The target is a bacterial putative pre-16S rRNA nuclease.

Target sequence: MKPRILCIDPGTKRTGFALSDELGITAQGLATFEDGAGEKLIEHIARLVEEYGVSTIVIGKPMSMSGGDIEGTERSRLLADKLRARCGVEAVLRDERMSSLEVERVMKQEGRIKRAGDIDKLAAVLMLQSYLEEIGG

Starting nanobody, numbered sequentially along the chain: QVQLVESGGGLVQAGDSLRLSCAASGRTSSTFLMGWFRQAPGKERERVASIYVNVDYIDYADSVKGRFTISRDNAKRTLYLQMNTLKPEDTAVYYCAALVSVRRRYWGQGTQVTVSS

A model of the two together, with the target as the first chain:
Amino acid sequence: MKPRILCIDPGTKRTGFALSDELGITAQGLATFEDGAGEKLIEHIARLVEEYGVSTIVIGKPMSMSGGDIEGTERSRLLADKLRARCGVEAVLRDERMSSLEVERVMKQEGRIKRAGDIDKLAAVLMLQSYLEEIGG
Amino acid sequence: QVQLVESGGGLVQAGDSLRLSCAASGRTSSTFLMGWFRQAPGKERERVASIYVNVDYIDYADSVKGRFTISRDNAKRTLYLQMNTLKPEDTAVYYCAALVSVRRRYWGQGTQVTVSS
């Protein structure tokens, strides 16, 4: 079985999650963390890492459409550093601009998800699925 | 390539129930969303129900909410539509659809549902 990959779509209030299957082929959404950020989030992620045997965390990195840093970019970098230190996992930052566009396109065409936590979960799923396809699944 | 084959349509009376099935085959591992659409004669195809597969989120059109239930059996790679309390206005050809890799949509050939009063 392949090591599991956990994808994180961090926000200030909510964090979306997706987890790779045991074959490393498909992404499945996990429950959204709705208690903000900070140490509670780090502790929650550490529990997921231990529970699922996660070796790699993929973290969404918000960027302007021109490719420059924005306020959330630094938060993602700091989260990666904290998770490397806390959990001993590999952490990879991934530009989320294309996943964000895909979320909006899909919801316009296929039916709008109304609960914000489920939208966050969808974003994490799309980002992880893209990552898995890139590394050969 | 994904192939979708619907079954379970037929002629029923108002108030009856039907269950539609959609068997999926081919390269289905990247299926992101599955859904049911319907098209009555002379009308545009409309969405009936959708399931976002990897997030377990289900959406229904207002006209069927509370009467229809979408579900799937991953082991059989089959999507279902349980249609209860059928009305004559539910008469249509029902199509199964799958959205693969968020960009490619596949359709089945459709199954006729006719509800007489």

Every structure and binding outcome described here is predicted by computer rather than measured.

## Round 1: Arg103

Replacing the binder's Arg103 with Lys, in CDR3, leaves predicted binding essentially unchanged. Arg103 lies near the target's Arg105, which is also positive, whereas Lys103 makes no lasting contact. Binder Val102 also picks up target Leu126. Neither difference appears to matter much, and the starting design remains the baseline.

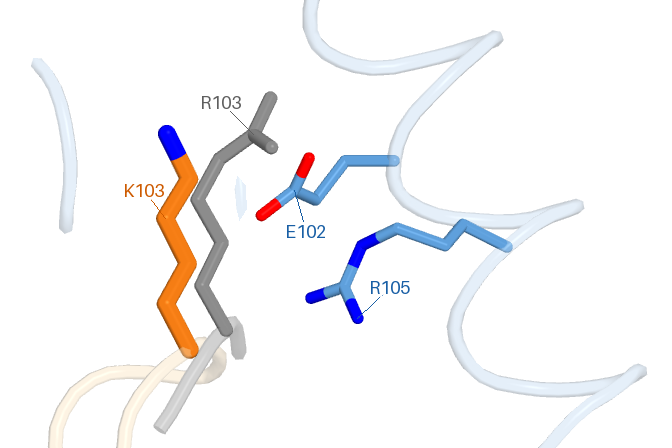
Arg103 to Lys near target Glu102 and Arg105, with the old side chain gray, the new one orange and target residues blue. These views use one predicted model apiece and draw its polar contacts as dashes; only those that persist from model to model count as bonds in the text.

## Round 2: Asn54

Changing the binder's Asn54 to Pro, in CDR2, causes a large predicted loss. Asn54 hydrogen-bonds to the backbone of target Ala27, pairs backbone to backbone with Gly29 and rests against Val125. The variant cannot be placed reliably on the target. Proline lacks an amide hydrogen and restricts the backbone, so it probably disrupts this pairing with the target's strand. Asn54 stays.

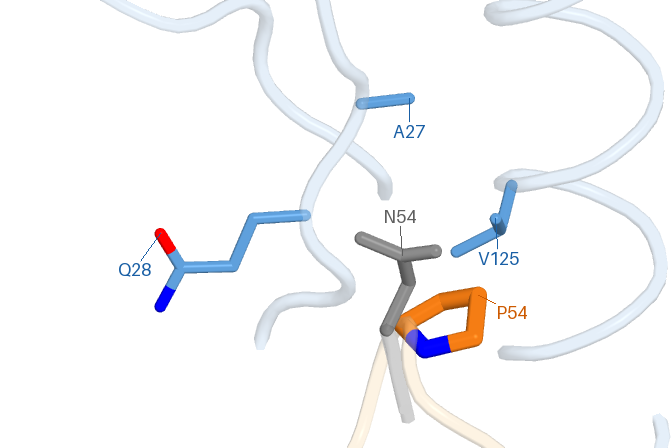
Asn54 to Pro, overlaid on the baseline pose, with target Ala27, Gln28 and Val125.

## Round 3: Leu33 and Arg105

With Leu33 to Asn in CDR1 and Arg105 to His in CDR3, the nanobody is predicted to bind much more weakly. Both original residues engage target Glu110, the leucine through packing and the arginine through a salt bridge. No dependable model of the new complex emerges. Weakening both contacts with this glutamate is a plausible cause, though the two effects cannot be separated. Neither replacement is kept.

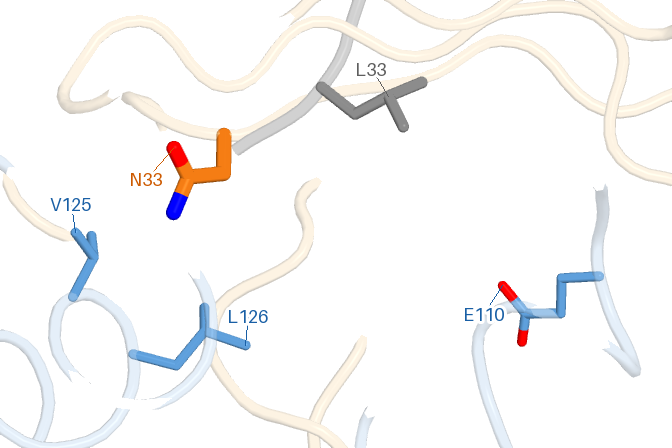
Leu33 to Asn, with target Glu110, Val125 and Leu126.

## Round 4: Ser30 and Val55

Ser30 to Arg in CDR1 and Val55 to Ile in CDR2 together give a predicted gain. Ser30 has no stable partner, but Arg30 reaches target Ile25 and forms a salt bridge with Glu133. Ile55 meets the same target residues as valine (Lys121, Leu122 and Val125), and its extra carbon may fit this largely nonpolar helix surface more closely. Either replacement could be responsible, and both enter the baseline.

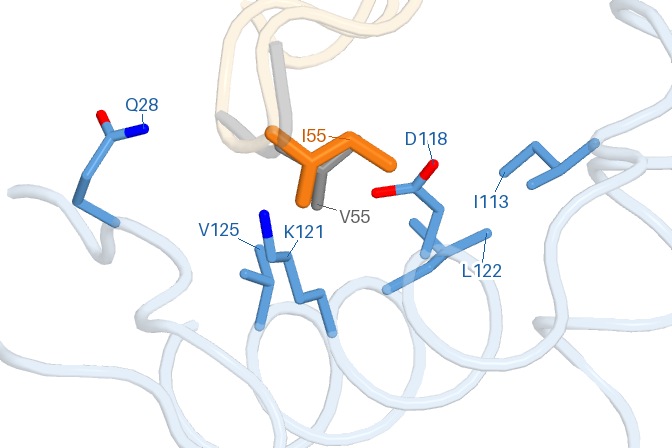
Val55 to Ile among target residues including Asp118, Lys121, Leu122 and Val125.

## Round 5: Arg30 and Tyr52

After Arg30 to Gly in CDR1 and Tyr52 to Phe in CDR2, predicted affinity stays about level. Gly30 gives up the contacts with target Ile25 and Glu133. Phe52, lacking a hydroxyl, trades a hydrogen bond to the backbone of target Gly111 for packing, and loses Leu122. Meanwhile, binder Asp59 and Asp62 engage target Arg112, which may compensate. The baseline stands.

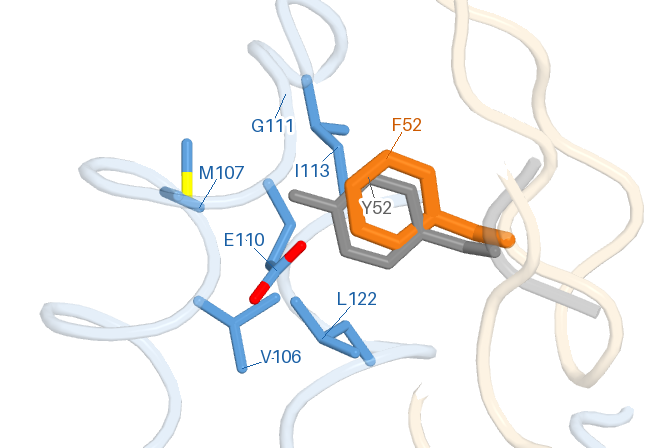
Tyr52 to Phe, with target Val106, Gly111, Ile113 and Leu122 among its neighbors.

## Round 6: Leu33 and Leu99

Combining Leu33 to Phe in CDR1 with Leu99 to His in CDR3 increases predicted affinity. Both positions still lie against target Glu110, and His99 adds a hydrogen bond that a leucine side chain cannot offer. Elsewhere, binder Val102 gains target Glu102 and Val106, while binder Ser50 loses its bond to the Glu110 backbone. A polar partner plausibly suits the glutamate, but Phe33 may contribute too. Both are carried forward.

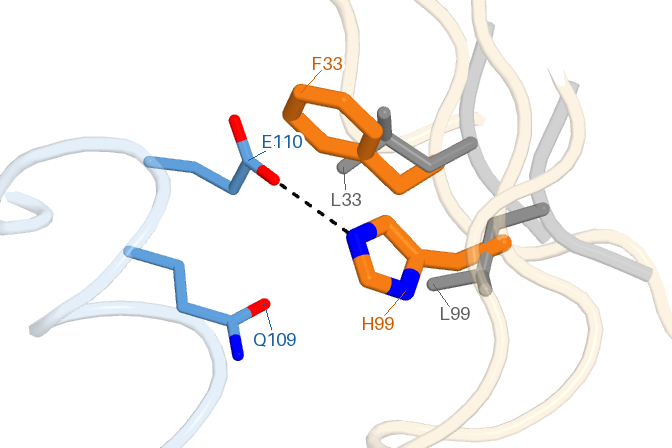
Leu99 to His and Leu33 to Phe beside target Gln109 and Glu110.

## Round 7: Tyr57

Tyr57 to Phe, in CDR2, reduces predicted binding. The tyrosine touches target Ile113 and Asp118 and hydrogen-bonds to the backbone of Lys114. Phenylalanine sits against Met107, Lys114 and Asp118 without that bond, and binder Tyr52 loses target Val106 and Ile113. The hydroxyl probably helps position CDR2 against this target loop, and Tyr57 is retained.

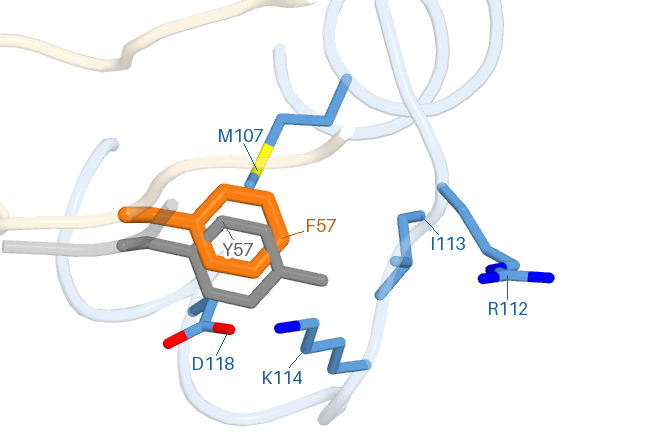
Tyr57 to Phe, with target Met107, Arg112, Ile113, Lys114 and Asp118.

## Round 8: Phe33 and Arg103

The binder replacements Phe33 to Glu and Arg103 to Lys bring a large predicted loss. The nanobody shifts on the target, and position 33 leaves target Glu110 for a salt bridge with Arg112. Lys103 only grazes target Met98. Because the lysine alone is neutral in round 1, Glu33 is the likelier cause, perhaps through repulsion from Glu110. A new salt bridge need not make up for a displaced interface, and both are discarded.

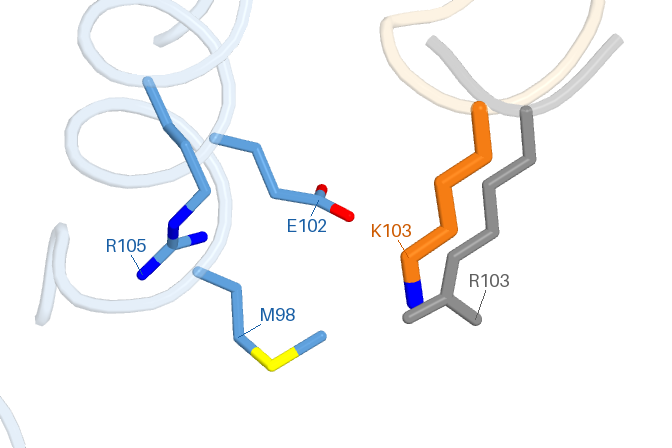
Arg103 to Lys, with target Met98, Glu102 and Arg105.

## Round 9: Arg30 and Tyr52

Arg30 to Gly and Tyr52 to Phe, now on the baseline containing Phe33 and His99, leave predicted binding about the same. Gly30 loses the salt bridge with target Glu133 and a backbone hydrogen bond to Gln129. Phe52 keeps target Val106 and Leu122 and exchanges Ile113 for Met107. Such a result can mean two negligible effects or two that cancel. The pair is not adopted.

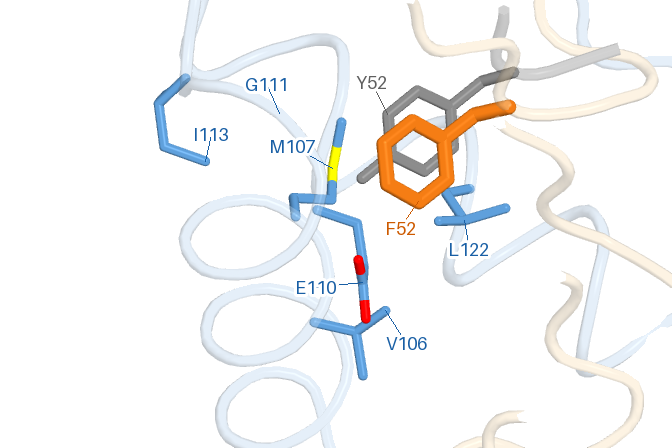
Tyr52 to Phe near target Val106, Met107, Ile113 and Leu122.

## Round 10: Tyr52

With Tyr52 to Phe alone, the nanobody is predicted to bind more tightly. In this baseline Tyr52 no longer hydrogen-bonds to target Gly111, so a plain ring may better suit the hydrophobic patch of Val106, Met107 and Leu122. Binder Phe32 regains target Leu122, and binder Ser50 its bond to the Glu110 backbone. Binder Tyr57 loses some packing and now bonds to the backbone of target Arg112 instead of Lys114.

Phe52 joins the baseline. Comparison with round 9 suggests that removing Arg30 cancels its benefit there.

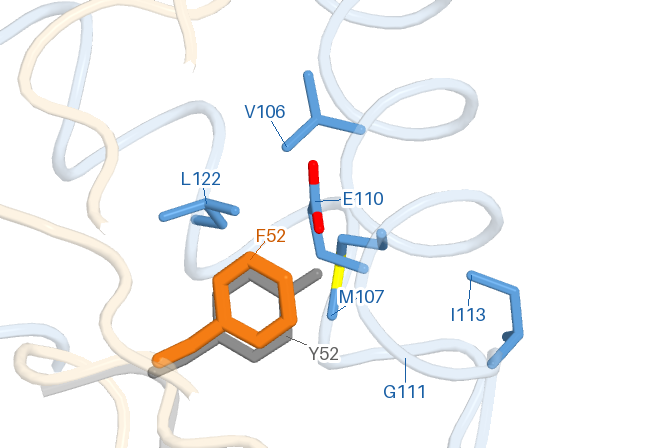
Tyr52 to Phe, with target Val106, Met107, Glu110, Gly111, Ile113 and Leu122.

## Round 11: Asp59

Changing Asp59 to Gly, in CDR2, decreases predicted affinity. The aspartate forms salt bridges with both Arg112 and Lys114 in the target's positively charged loop. Glycine has no side chain and barely reaches Lys114. The missing charge pairs probably explain the result, and Asp59 stays.

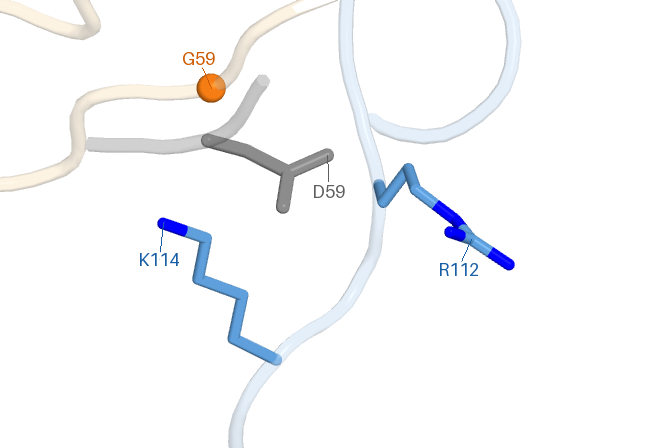
Asp59 to Gly beside target Arg112 and Lys114.

## Round 12: Phe33 and Asn54

When the binder carries Phe33 to Asn and Asn54 to Met, predicted binding is sharply reduced. Asn33 still touches target Glu110, though with a smaller side chain. Met54 keeps target Gly29 and Val125, but exchanges the Ala27 hydrogen bond for one from its own backbone to Gln28. Binder Phe52 and Tyr57 both lose target Met107. The loss of the ring, of the Ala27 bond or of both could be responsible. The baseline is kept.

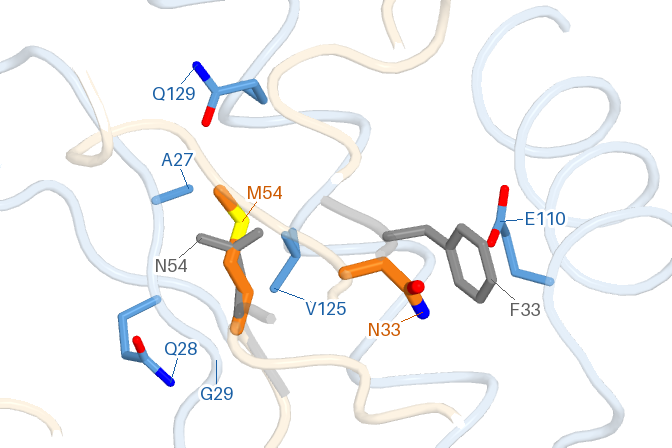
Asn54 to Met and Phe33 to Asn, with target Ala27, Gln28, Gly29, Glu110 and Val125.

## Round 13: Tyr57 and Arg103

Tyr57 to Trp with Arg103 to Gln in the binder produces a predicted loss. Tryptophan preserves the tyrosine's contacts, including a hydrogen bond to the backbone of target Arg112, and adds packing against Gly111, Arg112 and Asp118. Gln103 loses only glancing contacts with target Glu102 and Arg105. The contacts do not explain this outcome, and neither replacement is carried forward.

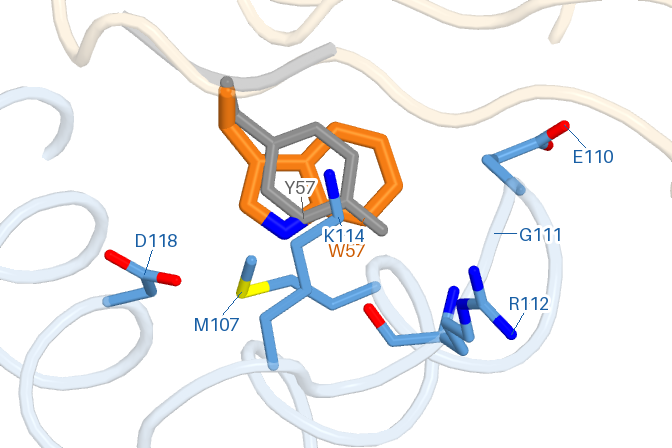
Tyr57 to Trp, with target Met107, Gly111, Arg112, Lys114 and Asp118.

## Round 14: Ser29 and Asp59

Following Ser29 to Asn in CDR1 and Asp59 to Asn in CDR2, predicted affinity decreases steeply. Asn29 reaches target Ile25, where serine has no regular contact. Asn59 resembles aspartate in shape but is uncharged, and the salt bridges with target Arg112 and Lys114 disappear. Together with round 11, this points to a need for negative charge, although Asn29 and rearranged contacts around target Glu110 may add to the cost. Both are dropped.

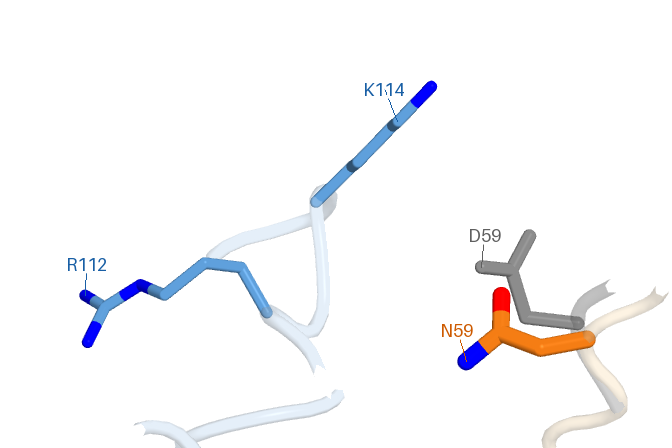
Asp59 to Asn beside target Arg112 and Lys114.

## Round 15: Arg30 and Tyr57

A binder with Arg30 to Gly and Tyr57 to Thr is predicted to bind far more weakly. Position 30 only brushes target Gln129 and Glu133, before and after. The short Thr57 keeps target Lys114 and hydrogen-bonds to Asp118, but loses Met107 and the Arg112 backbone. Its limited reach is a likely factor, though rounds 9 and 10 suggest that Gly30 can also carry a cost. The baseline holds.

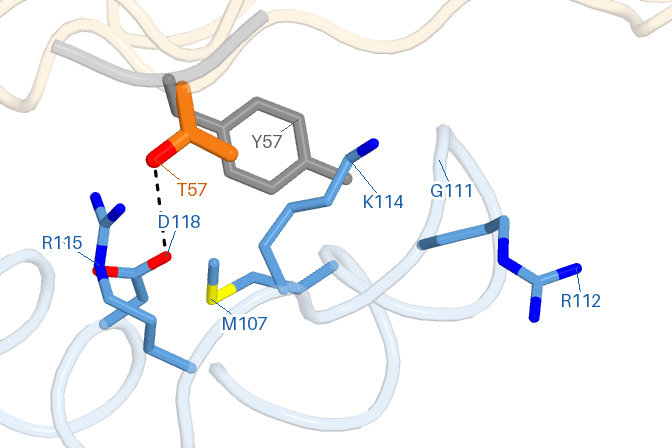
Tyr57 to Thr, with target Met107, Arg112, Lys114 and Asp118.

## The resulting design

The best design is the baseline from round 10, carrying Ser30 to Arg, Leu33 to Phe, Tyr52 to Phe, Val55 to Ile and Leu99 to His. It has a confidently modelled interface and is predicted to bind much more tightly than the starting nanobody.

Final sequence: QVQLVESGGGLVQAGDSLRLSCAASGRTSRTFFMGWFRQAPGKERERVASIFVNIDYIDYADSVKGRFTISRDNAKRTLYLQMNTLKPEDTAVYYCAAHVSVRRRYWGQGTQVTVSS

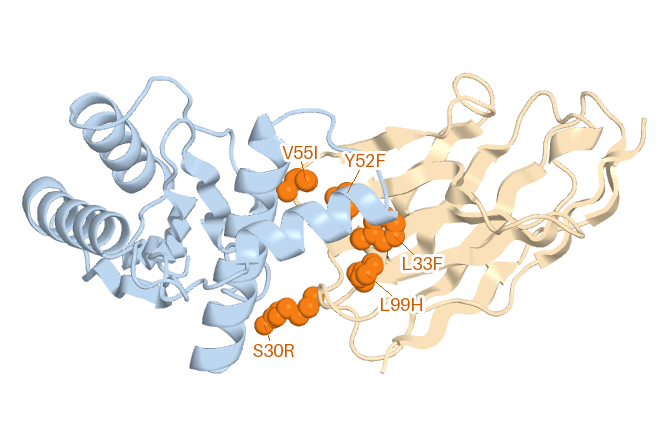
The final complex, with the target pale blue, the binder pale orange and side chains that differ from the start as orange spheres.

The predictions favor hydrophobic binder residues against the target's helices, with Phe32, Phe52 and Ile55 together covering Val106, Met107, Leu122 and Leu126. Around target Glu110, they favor packing combined with polar partners, supplied by binder Phe33, Ser50, His99 and Arg105.

In CDR2, they favor Asn54 for hydrogen bonding to the target's strand, a tyrosine at 57 to reach the backbone of the target's loop, and a negative charge at 59 facing target Arg112 and Lys114. Binder Arg30 appears preferable to glycine despite its faint final contacts, while position 103 tolerates lysine in the starting design.

The predictions argue against proline at binder position 54, removing the charge at 59 and replacing Tyr57. With less certainty, since these appear only in paired replacements, they also disfavor an acidic or small polar residue at 33 and methionine at 54.